Interviewer: The target is an RNA polymerase sigma-70 region 2 domain-containing protein from Planococcaceae.

Target sequence: MTTDERLIIRLSNQEQQSLVDLYDRYSQLLWKISYRAVADDAICEQILRQVFQDVWARPHDFNIGKKLSILLVECCQSKIRLLTMQKSS

Starting minibinder: SHKQKVIDALRFLRMIKQMFGPDNVSLVSFAKDYVAKAVAAELASGDPPSPEDELEEKFKREVFQ

Co-folded model of the target and the binder:
């Protein structure tokens, strides 16, 4: 069983250390993606906050037959679009 | 760098406080432990002084105040 597969199980069980471990594993990647799109620290922190909020609130959405890394990047890109265009669709 | 890891960990603690408020003592405690581990790793690393030191200290003041 991969580290990411174990992480998803631990997140589904609401193990609090799993949120820490997820952040430790993926925060730098998600930060780079966010910062490349929006060079603003406060907005990038908000993007990451919303990604980790979604994972914590609905871990099942991140266990859907794709790699966790891909799902996190897709979530991050969705938050970038939302936060940079929130007044227009 | 180990100093960037400390800054990243401080961002996490701030994020947890914003997401759950200070009243989620358990999750904030896990985040504080994560910061402590990052700081310990930086101290053990022997990394030379750098501009990141000033940023790290700024974050520590902001997050722990």
């Amino acid at each position: 069983m991969t580290t990411d597969e174990r992480l998803i199980i631990r997140l589904s069980n609401q193990e609090q250390q799993s949120l820490v471990d997820l952040y430790d594993r993926y925060s730098q990647l998600l930060w780079k993606i966010s910062y490349r799109a929006v060079a603003d620290d406060a907005i990038c922190e908000q993007i990451l906050r919303q990604v980790f909020q979604d994972v914590w609130a609905r871990p099942h959405d991140f266990n859907i037959g794709k790699k966790l890394s891909i799902l996190l990047v897709e979530c991050c890109q969705s938050k970038i679009r939302l936060l940079t265009m929130q007044k227009s669709s | 760098s180990h100093k960037q890891k400390v800054i990243d960990a401080l961002r996490f603690l701030r994020m947890i406080k914003q997401m759950f408020g200070p009243d989620n003592v358990s999750l904030v405690s896990f985040a504080k432990d994560y910061v402590a581990k990052a700081v310990a790793a930086e101290l053990a690393s022997g990394d030379p002084p750098s501009p990141e030191d000033e940023l790290e200290e700024k974050f520590k003041r902001e997050v722990f105040q």

Designer: All structures and binding changes here are computed predictions, not measurements.

Interviewer: Does binding rise after R11D in the binder?

Designer: No, predicted binding falls sharply. Arg11, on helix 1, lies against the target's Trp31 and forms a salt bridge with its Glu45. Aspartate is shorter and probably repels that glutamate. No reliable complex emerges, so the start remains the baseline.

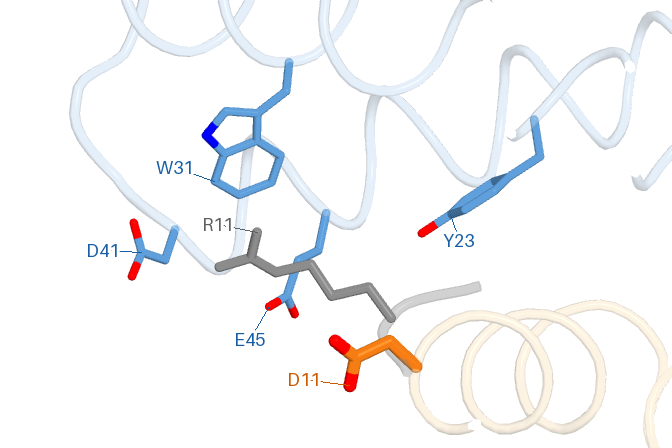
R11D near target Tyr23, Trp31, Asp41 and Glu45, with the old side chain gray, the new orange and target residues blue. These views use one predicted model apiece and draw its polar contacts as dashes; the text follows the consensus of the predictions, so the two can differ.

Interviewer: Should the M15Y/Y34H mutant bind worse than the baseline?

Designer: Yes, it should bind far worse. Met15 nestles among the target's Tyr23, Leu48, Arg49 and Phe52, while Tyr34, on helix 2, covers its Val20, Tyr23 and Asp24. Tyrosine may crowd the first site and histidine underfill the second, but the mutant's placement is uncertain and neither edit can be blamed alone.

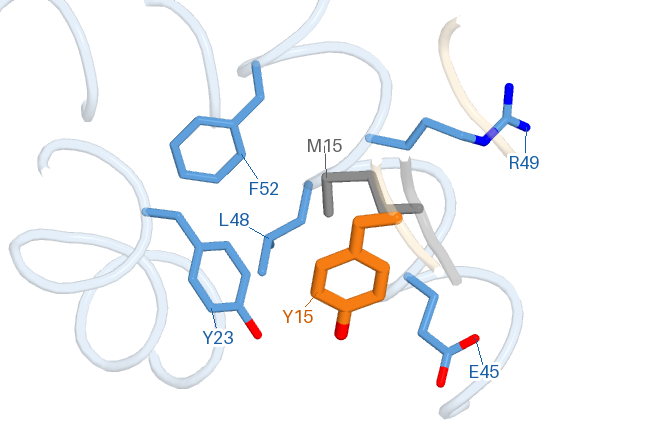
M15Y among target Tyr23, Leu48, Arg49 and Phe52.

Interviewer: Is binding worse or better with L27R/F59E?

Designer: Neither, by prediction. Position 27 trades the target's Gln16 for its Trp56, and position 59 loses a marginal contact. Binder Phe20 gains target Leu19 while binder Met15 loses target Leu48, so the changes may cancel. Neither edit is kept.

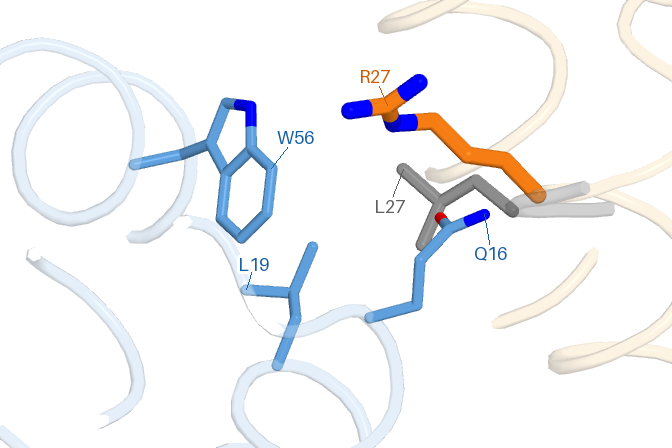
L27R with target Gln16, Leu19 and Trp56.

Interviewer: Suppose someone swaps in L27M. Is that an upgrade?

Designer: Yes, a predicted upgrade, and the new baseline. On helix 2, methionine keeps leucine's contact with target Gln16 and adds target Leu19, which the binder's Phe20 now meets too. A longer, flexible, nonpolar chain seems to suit this patch.

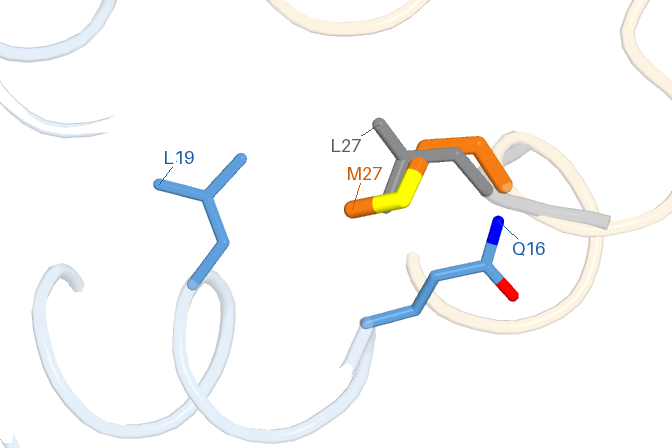
L27M beside target Gln16 and Leu19.

Interviewer: Does binding rise after R14K?

Designer: No, it is predicted to stay flat. Lysine preserves the salt bridge from helix 1 to target Glu45, suggesting that either positive side chain serves. Arg14 stays.

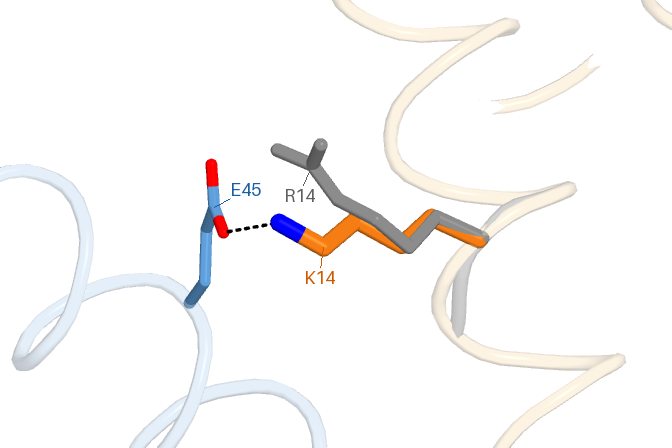
R14K beside target Glu45.

Interviewer: In deciding what to keep, should we expect S26Q to bind worse?

Designer: No, expect about the same. Serine on helix 2 already hydrogen-bonds to target Gln16. Glutamine keeps that bond and adds some packing, to no evident benefit, so Ser26 stays.

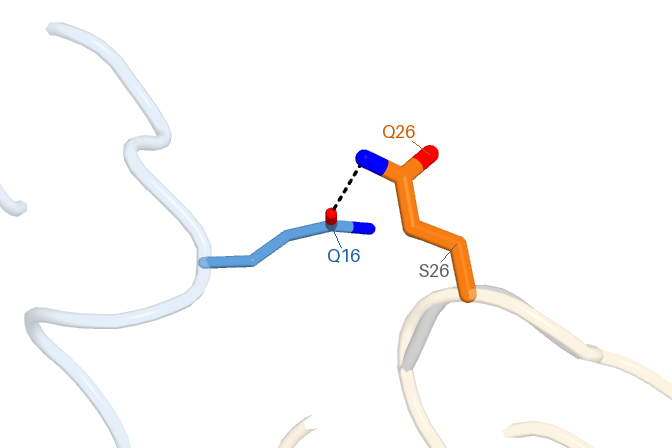
S26Q beside target Gln16.

Interviewer: Is binding worse or better with K5E?

Designer: Neither, as modelled. In the baseline, Lys5 on helix 1 forms a salt bridge with target Asp24. Glutamate loses it and only grazes target Gln28, whose hydrogen bond to binder Asp8 also goes. Both links look dispensable, though the edit is not kept.

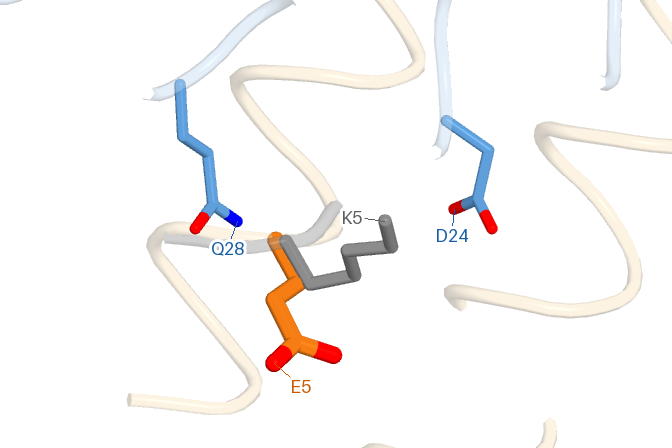
K5E with target Asp24 and Gln28.

Interviewer: Would swapping in Y34V be an upgrade?

Designer: No, a large predicted downgrade. Tyr34 spans the target's Val20, Tyr23 and Asp24, hydrogen-bonding to the last, whereas valine reaches only Val20. The binder's Lys5, Asp8 and Arg11 also lose contacts, despite gains at its Met19 and Phe30. The tyrosine may help seat helix 1 as well, and it stays.

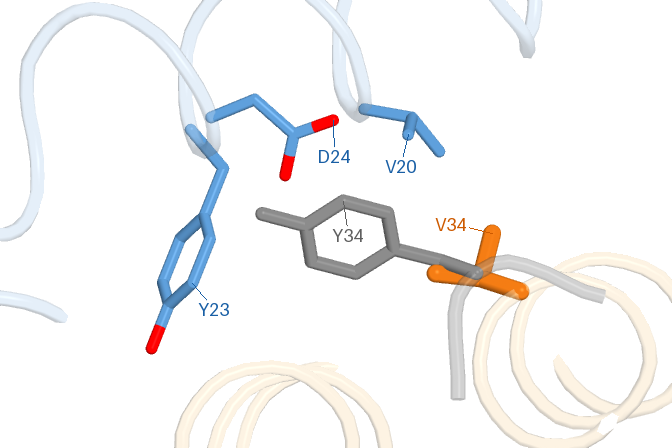
Y34V with target Val20, Tyr23 and Asp24.

Interviewer: Does binding rise after F30L/E56I?

Designer: Yes, predicted binding rises, and both edits join the baseline. Leu30, on helix 2, keeps phenylalanine's contact with target Gln16 but drops target Gln17. Binder position 56, on helix 3, has no stable contact before or after. The contacts don't explain the gain, and neither edit can take sole credit.

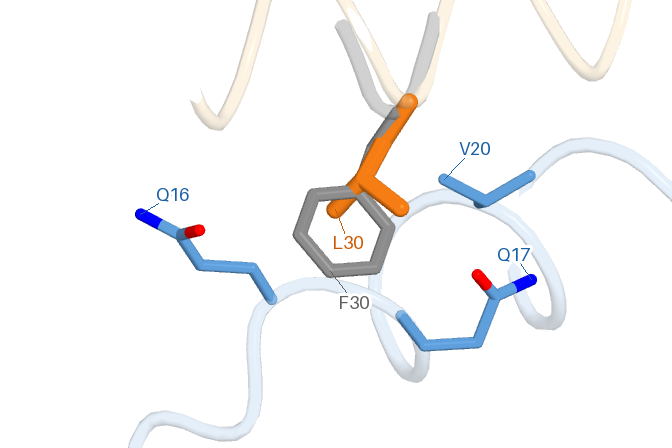
F30L near target Gln16, Gln17 and Val20.

Interviewer: Should the Y34W mutant bind worse than this baseline?

Designer: Yes, it should bind worse. Tryptophan covers the same target residues but loses the hydrogen bond to Asp24. Binder Arg11 lets go of target Glu45, and binder Asp8 loses its backbone bond to target Tyr23. Despite some new packing elsewhere, a large ring alone apparently cannot replace tyrosine.

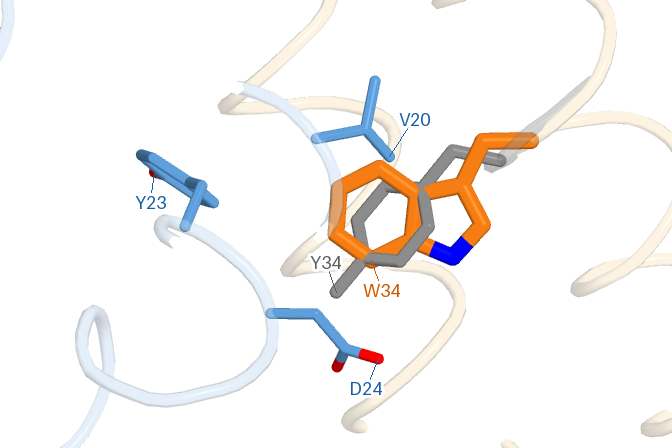
Y34W with target Val20, Tyr23 and Asp24.

Interviewer: Is binding worse or better with Q18L?

Designer: Neither, the prediction is unchanged. Gln18, on helix 1, rests against target Arg49 and hydrogen-bonds to it. Leucine keeps only the packing, so the bond seems to add little. Gln18 stays.

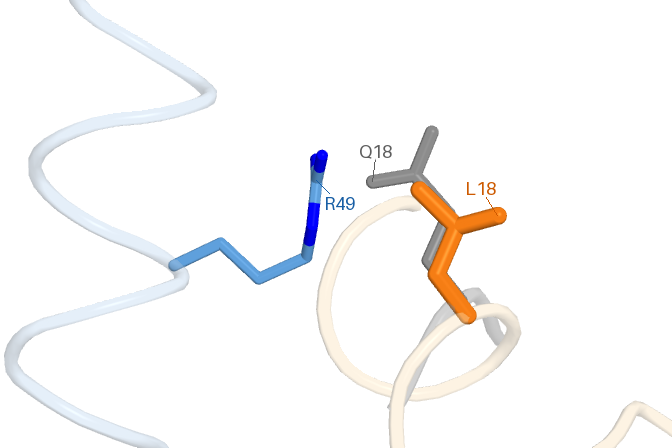
Q18L beside target Arg49.

Interviewer: Suppose F59D goes in. Is that an upgrade?

Designer: No, more of a wash in the prediction. Phe59, on helix 3, only brushes target Glu45, and aspartate makes no lasting contact, so there is probably little to lose. The baseline stands.

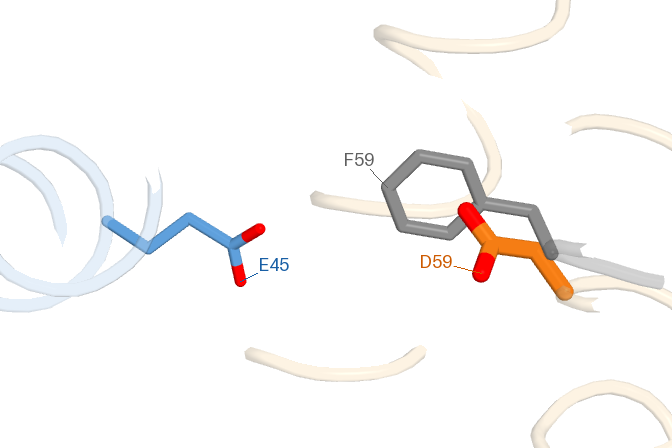
F59D near target Glu45.

Interviewer: Does binding rise after D8R?

Designer: No, computed binding stays flat. The backbone hydrogen bond to target Tyr23 survives the charge reversal, while packing replaces the hydrogen bond to target Gln28. Binder Lys5 loses its salt bridge, again at no apparent cost. Asp8 stays.

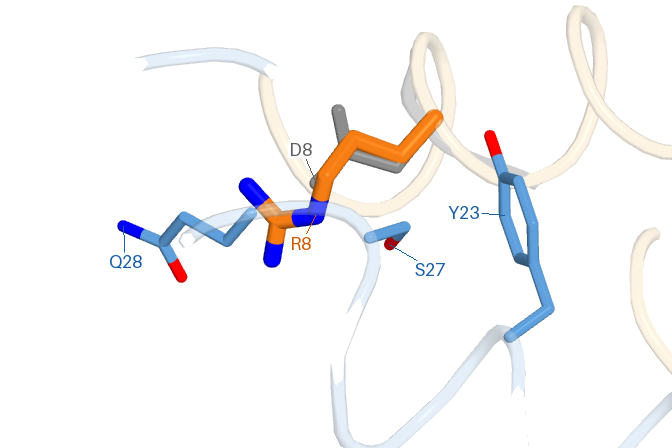
D8R with target Tyr23, Ser27 and Gln28.

Interviewer: Should the F59L mutant bind worse than the baseline?

Designer: No, it should bind better, and it becomes the baseline. Leucine gives up the faint touch on target Glu45 and makes no stable contact, so the interface doesn't explain this. It might suit the binder's own fold in a way aspartate doesn't, but that is conjecture.

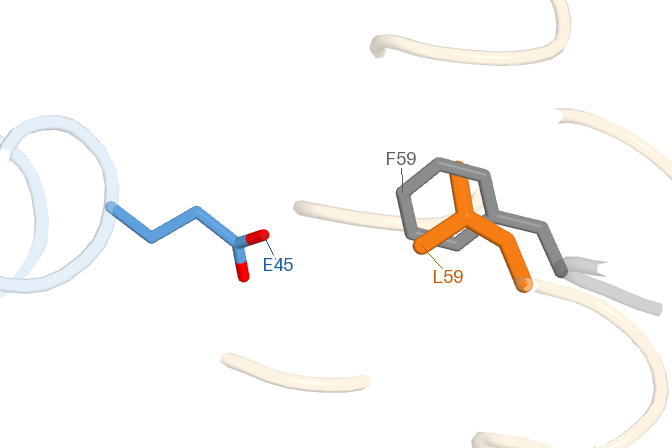
F59L near target Glu45.

Interviewer: Is binding worse or better with R11Y/M15R?

Designer: Far worse, by prediction, with no dependable bound structure. The baseline's Arg11 pairs with both Asp41 and Glu45 of the target, and tyrosine lacks the charge for that. Arginine at 15 would bring charge into a largely nonpolar site beside target Arg49. Either edit could be responsible.

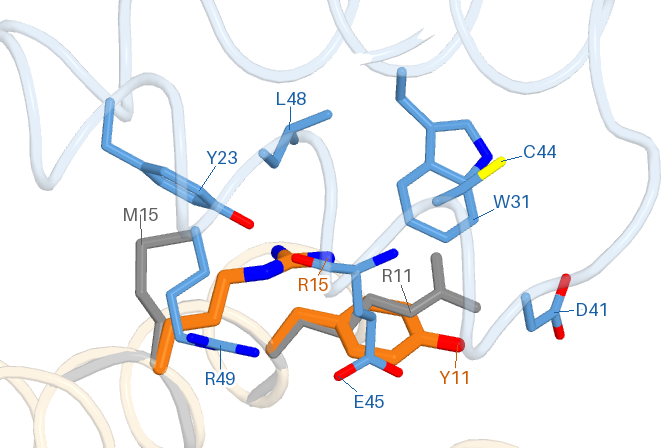
R11Y/M15R laid onto the baseline's pose, near target Trp31, Asp41, Glu45, Leu48 and Arg49.

Interviewer: Would swapping in F12P/M19L be an upgrade?

Designer: No, a large predicted downgrade. Phe12 sits against the target's Val20 and Tyr23, and Met19 against its Arg49 and Gln53. Proline removes the ring and may disrupt helix 1, while branched leucine may fit differently. The mutant cannot be placed reliably, and the two effects cannot be separated.

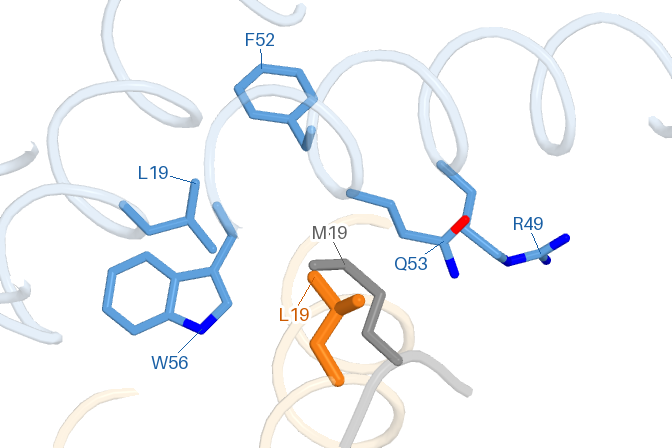
M19L near target Leu19, Arg49, Phe52, Gln53 and Trp56.

Interviewer: Does binding rise after D8F?

Designer: No, it is expected to stay flat. Phenylalanine keeps the backbone bond and spreads over the target's Tyr23, Ser27, Gln28 and Trp31. However, the hydrogen bond to Gln28 goes and binder Met15 loses target Leu48, perhaps offsetting the extra packing. Asp8 stays.

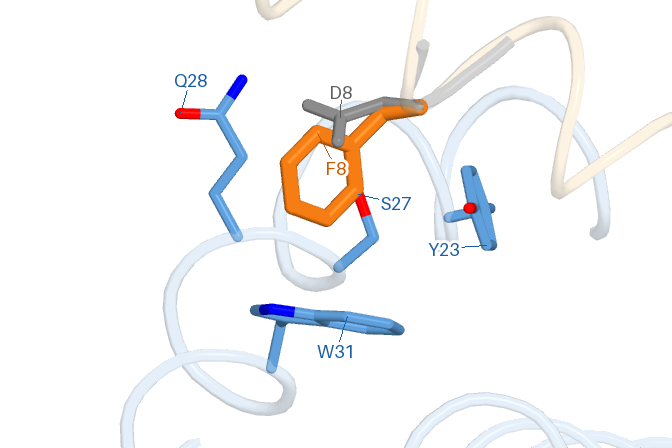
D8F with target Tyr23, Ser27, Gln28 and Trp31.

Interviewer: Should the R11M/F12M mutant bind worse than the baseline?

Designer: Yes, it is predicted to bind worse. Met11 still touches the target's Trp31 and Glu45, and Met12 its Val20 and Tyr23. But the salt bridges at 11 vanish, and binder Met15 loses target Leu48. Lost charge is a plausible cause, though the missing ring at 12 may matter too.

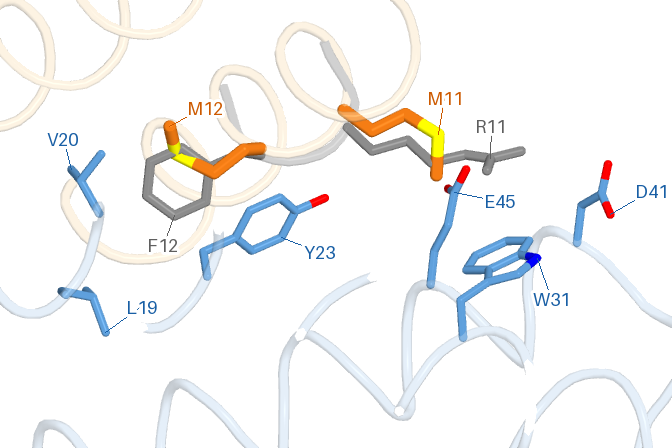
R11M/F12M with target Val20, Tyr23, Trp31, Asp41 and Glu45.

Interviewer: Is binding worse or better with R14K/Q18E?

Designer: Neither, as modelled. Lys14 retains the salt bridge to target Glu45, and Glu18 turns the hydrogen bond with target Arg49 into a salt bridge. The new pairing may only repay the cost of shedding water. Neither edit is kept.

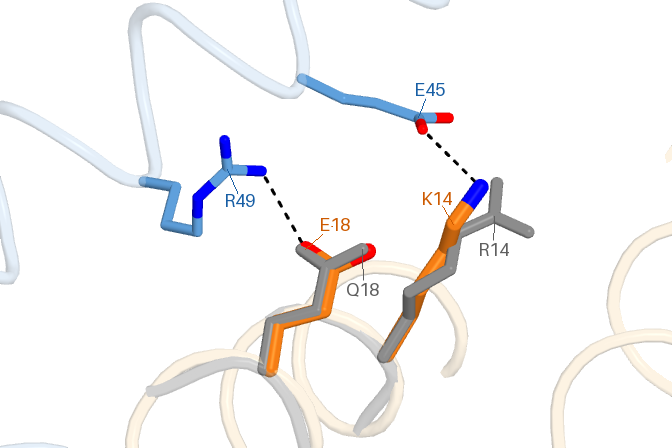
R14K/Q18E with target Glu45 and Arg49.

Interviewer: Which design comes out best overall?

Designer: The one carrying L27M/F30L/E56I/F59L. It is predicted to bind far better than the start, with a confidently modelled interface.

Its sequence: SHKQKVIDALRFLRMIKQMFGPDNVSMVSLAKDYVAKAVAAELASGDPPSPEDELIEKLKREVFQ

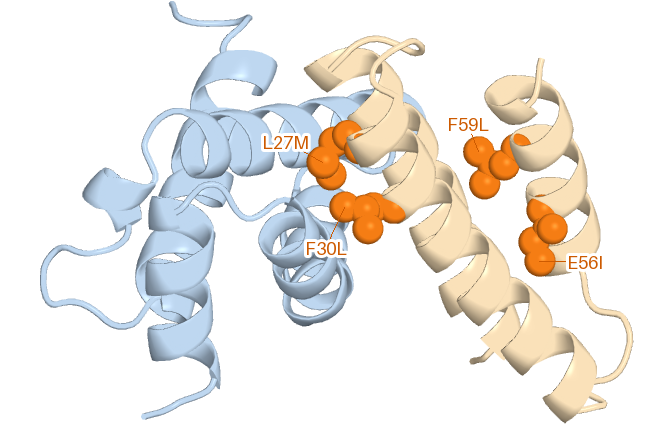
The final complex, with the target pale blue, the binder pale orange and side chains that differ from the start as orange spheres.

Interviewer: What does this target want from a binder?

Designer: The predictions favor arginine at 11, against the target's Trp31, Asp41 and Glu45, and tyrosine at 34, covering its Val20 and Tyr23 while hydrogen-bonding to its Asp24. They also favor keeping the binder's nonpolar Phe12, Met15 and Met19, though that evidence comes from paired edits. Methionine suits position 27, where it reaches target Leu19. Binder Leu59 is favored too, as is Leu30 together with Ile56, for reasons the contacts leave open.

Binder positions 5, 8, 18 and 26 tolerate the substitutions tried, and 14 accepts either arginine or lysine, but none of these improves predicted binding. The predictions argue against removing the positive charge at 11 or replacing the tyrosine at 34 and, less certainly, against proline in helix 1 or a bulky or charged side chain at 15.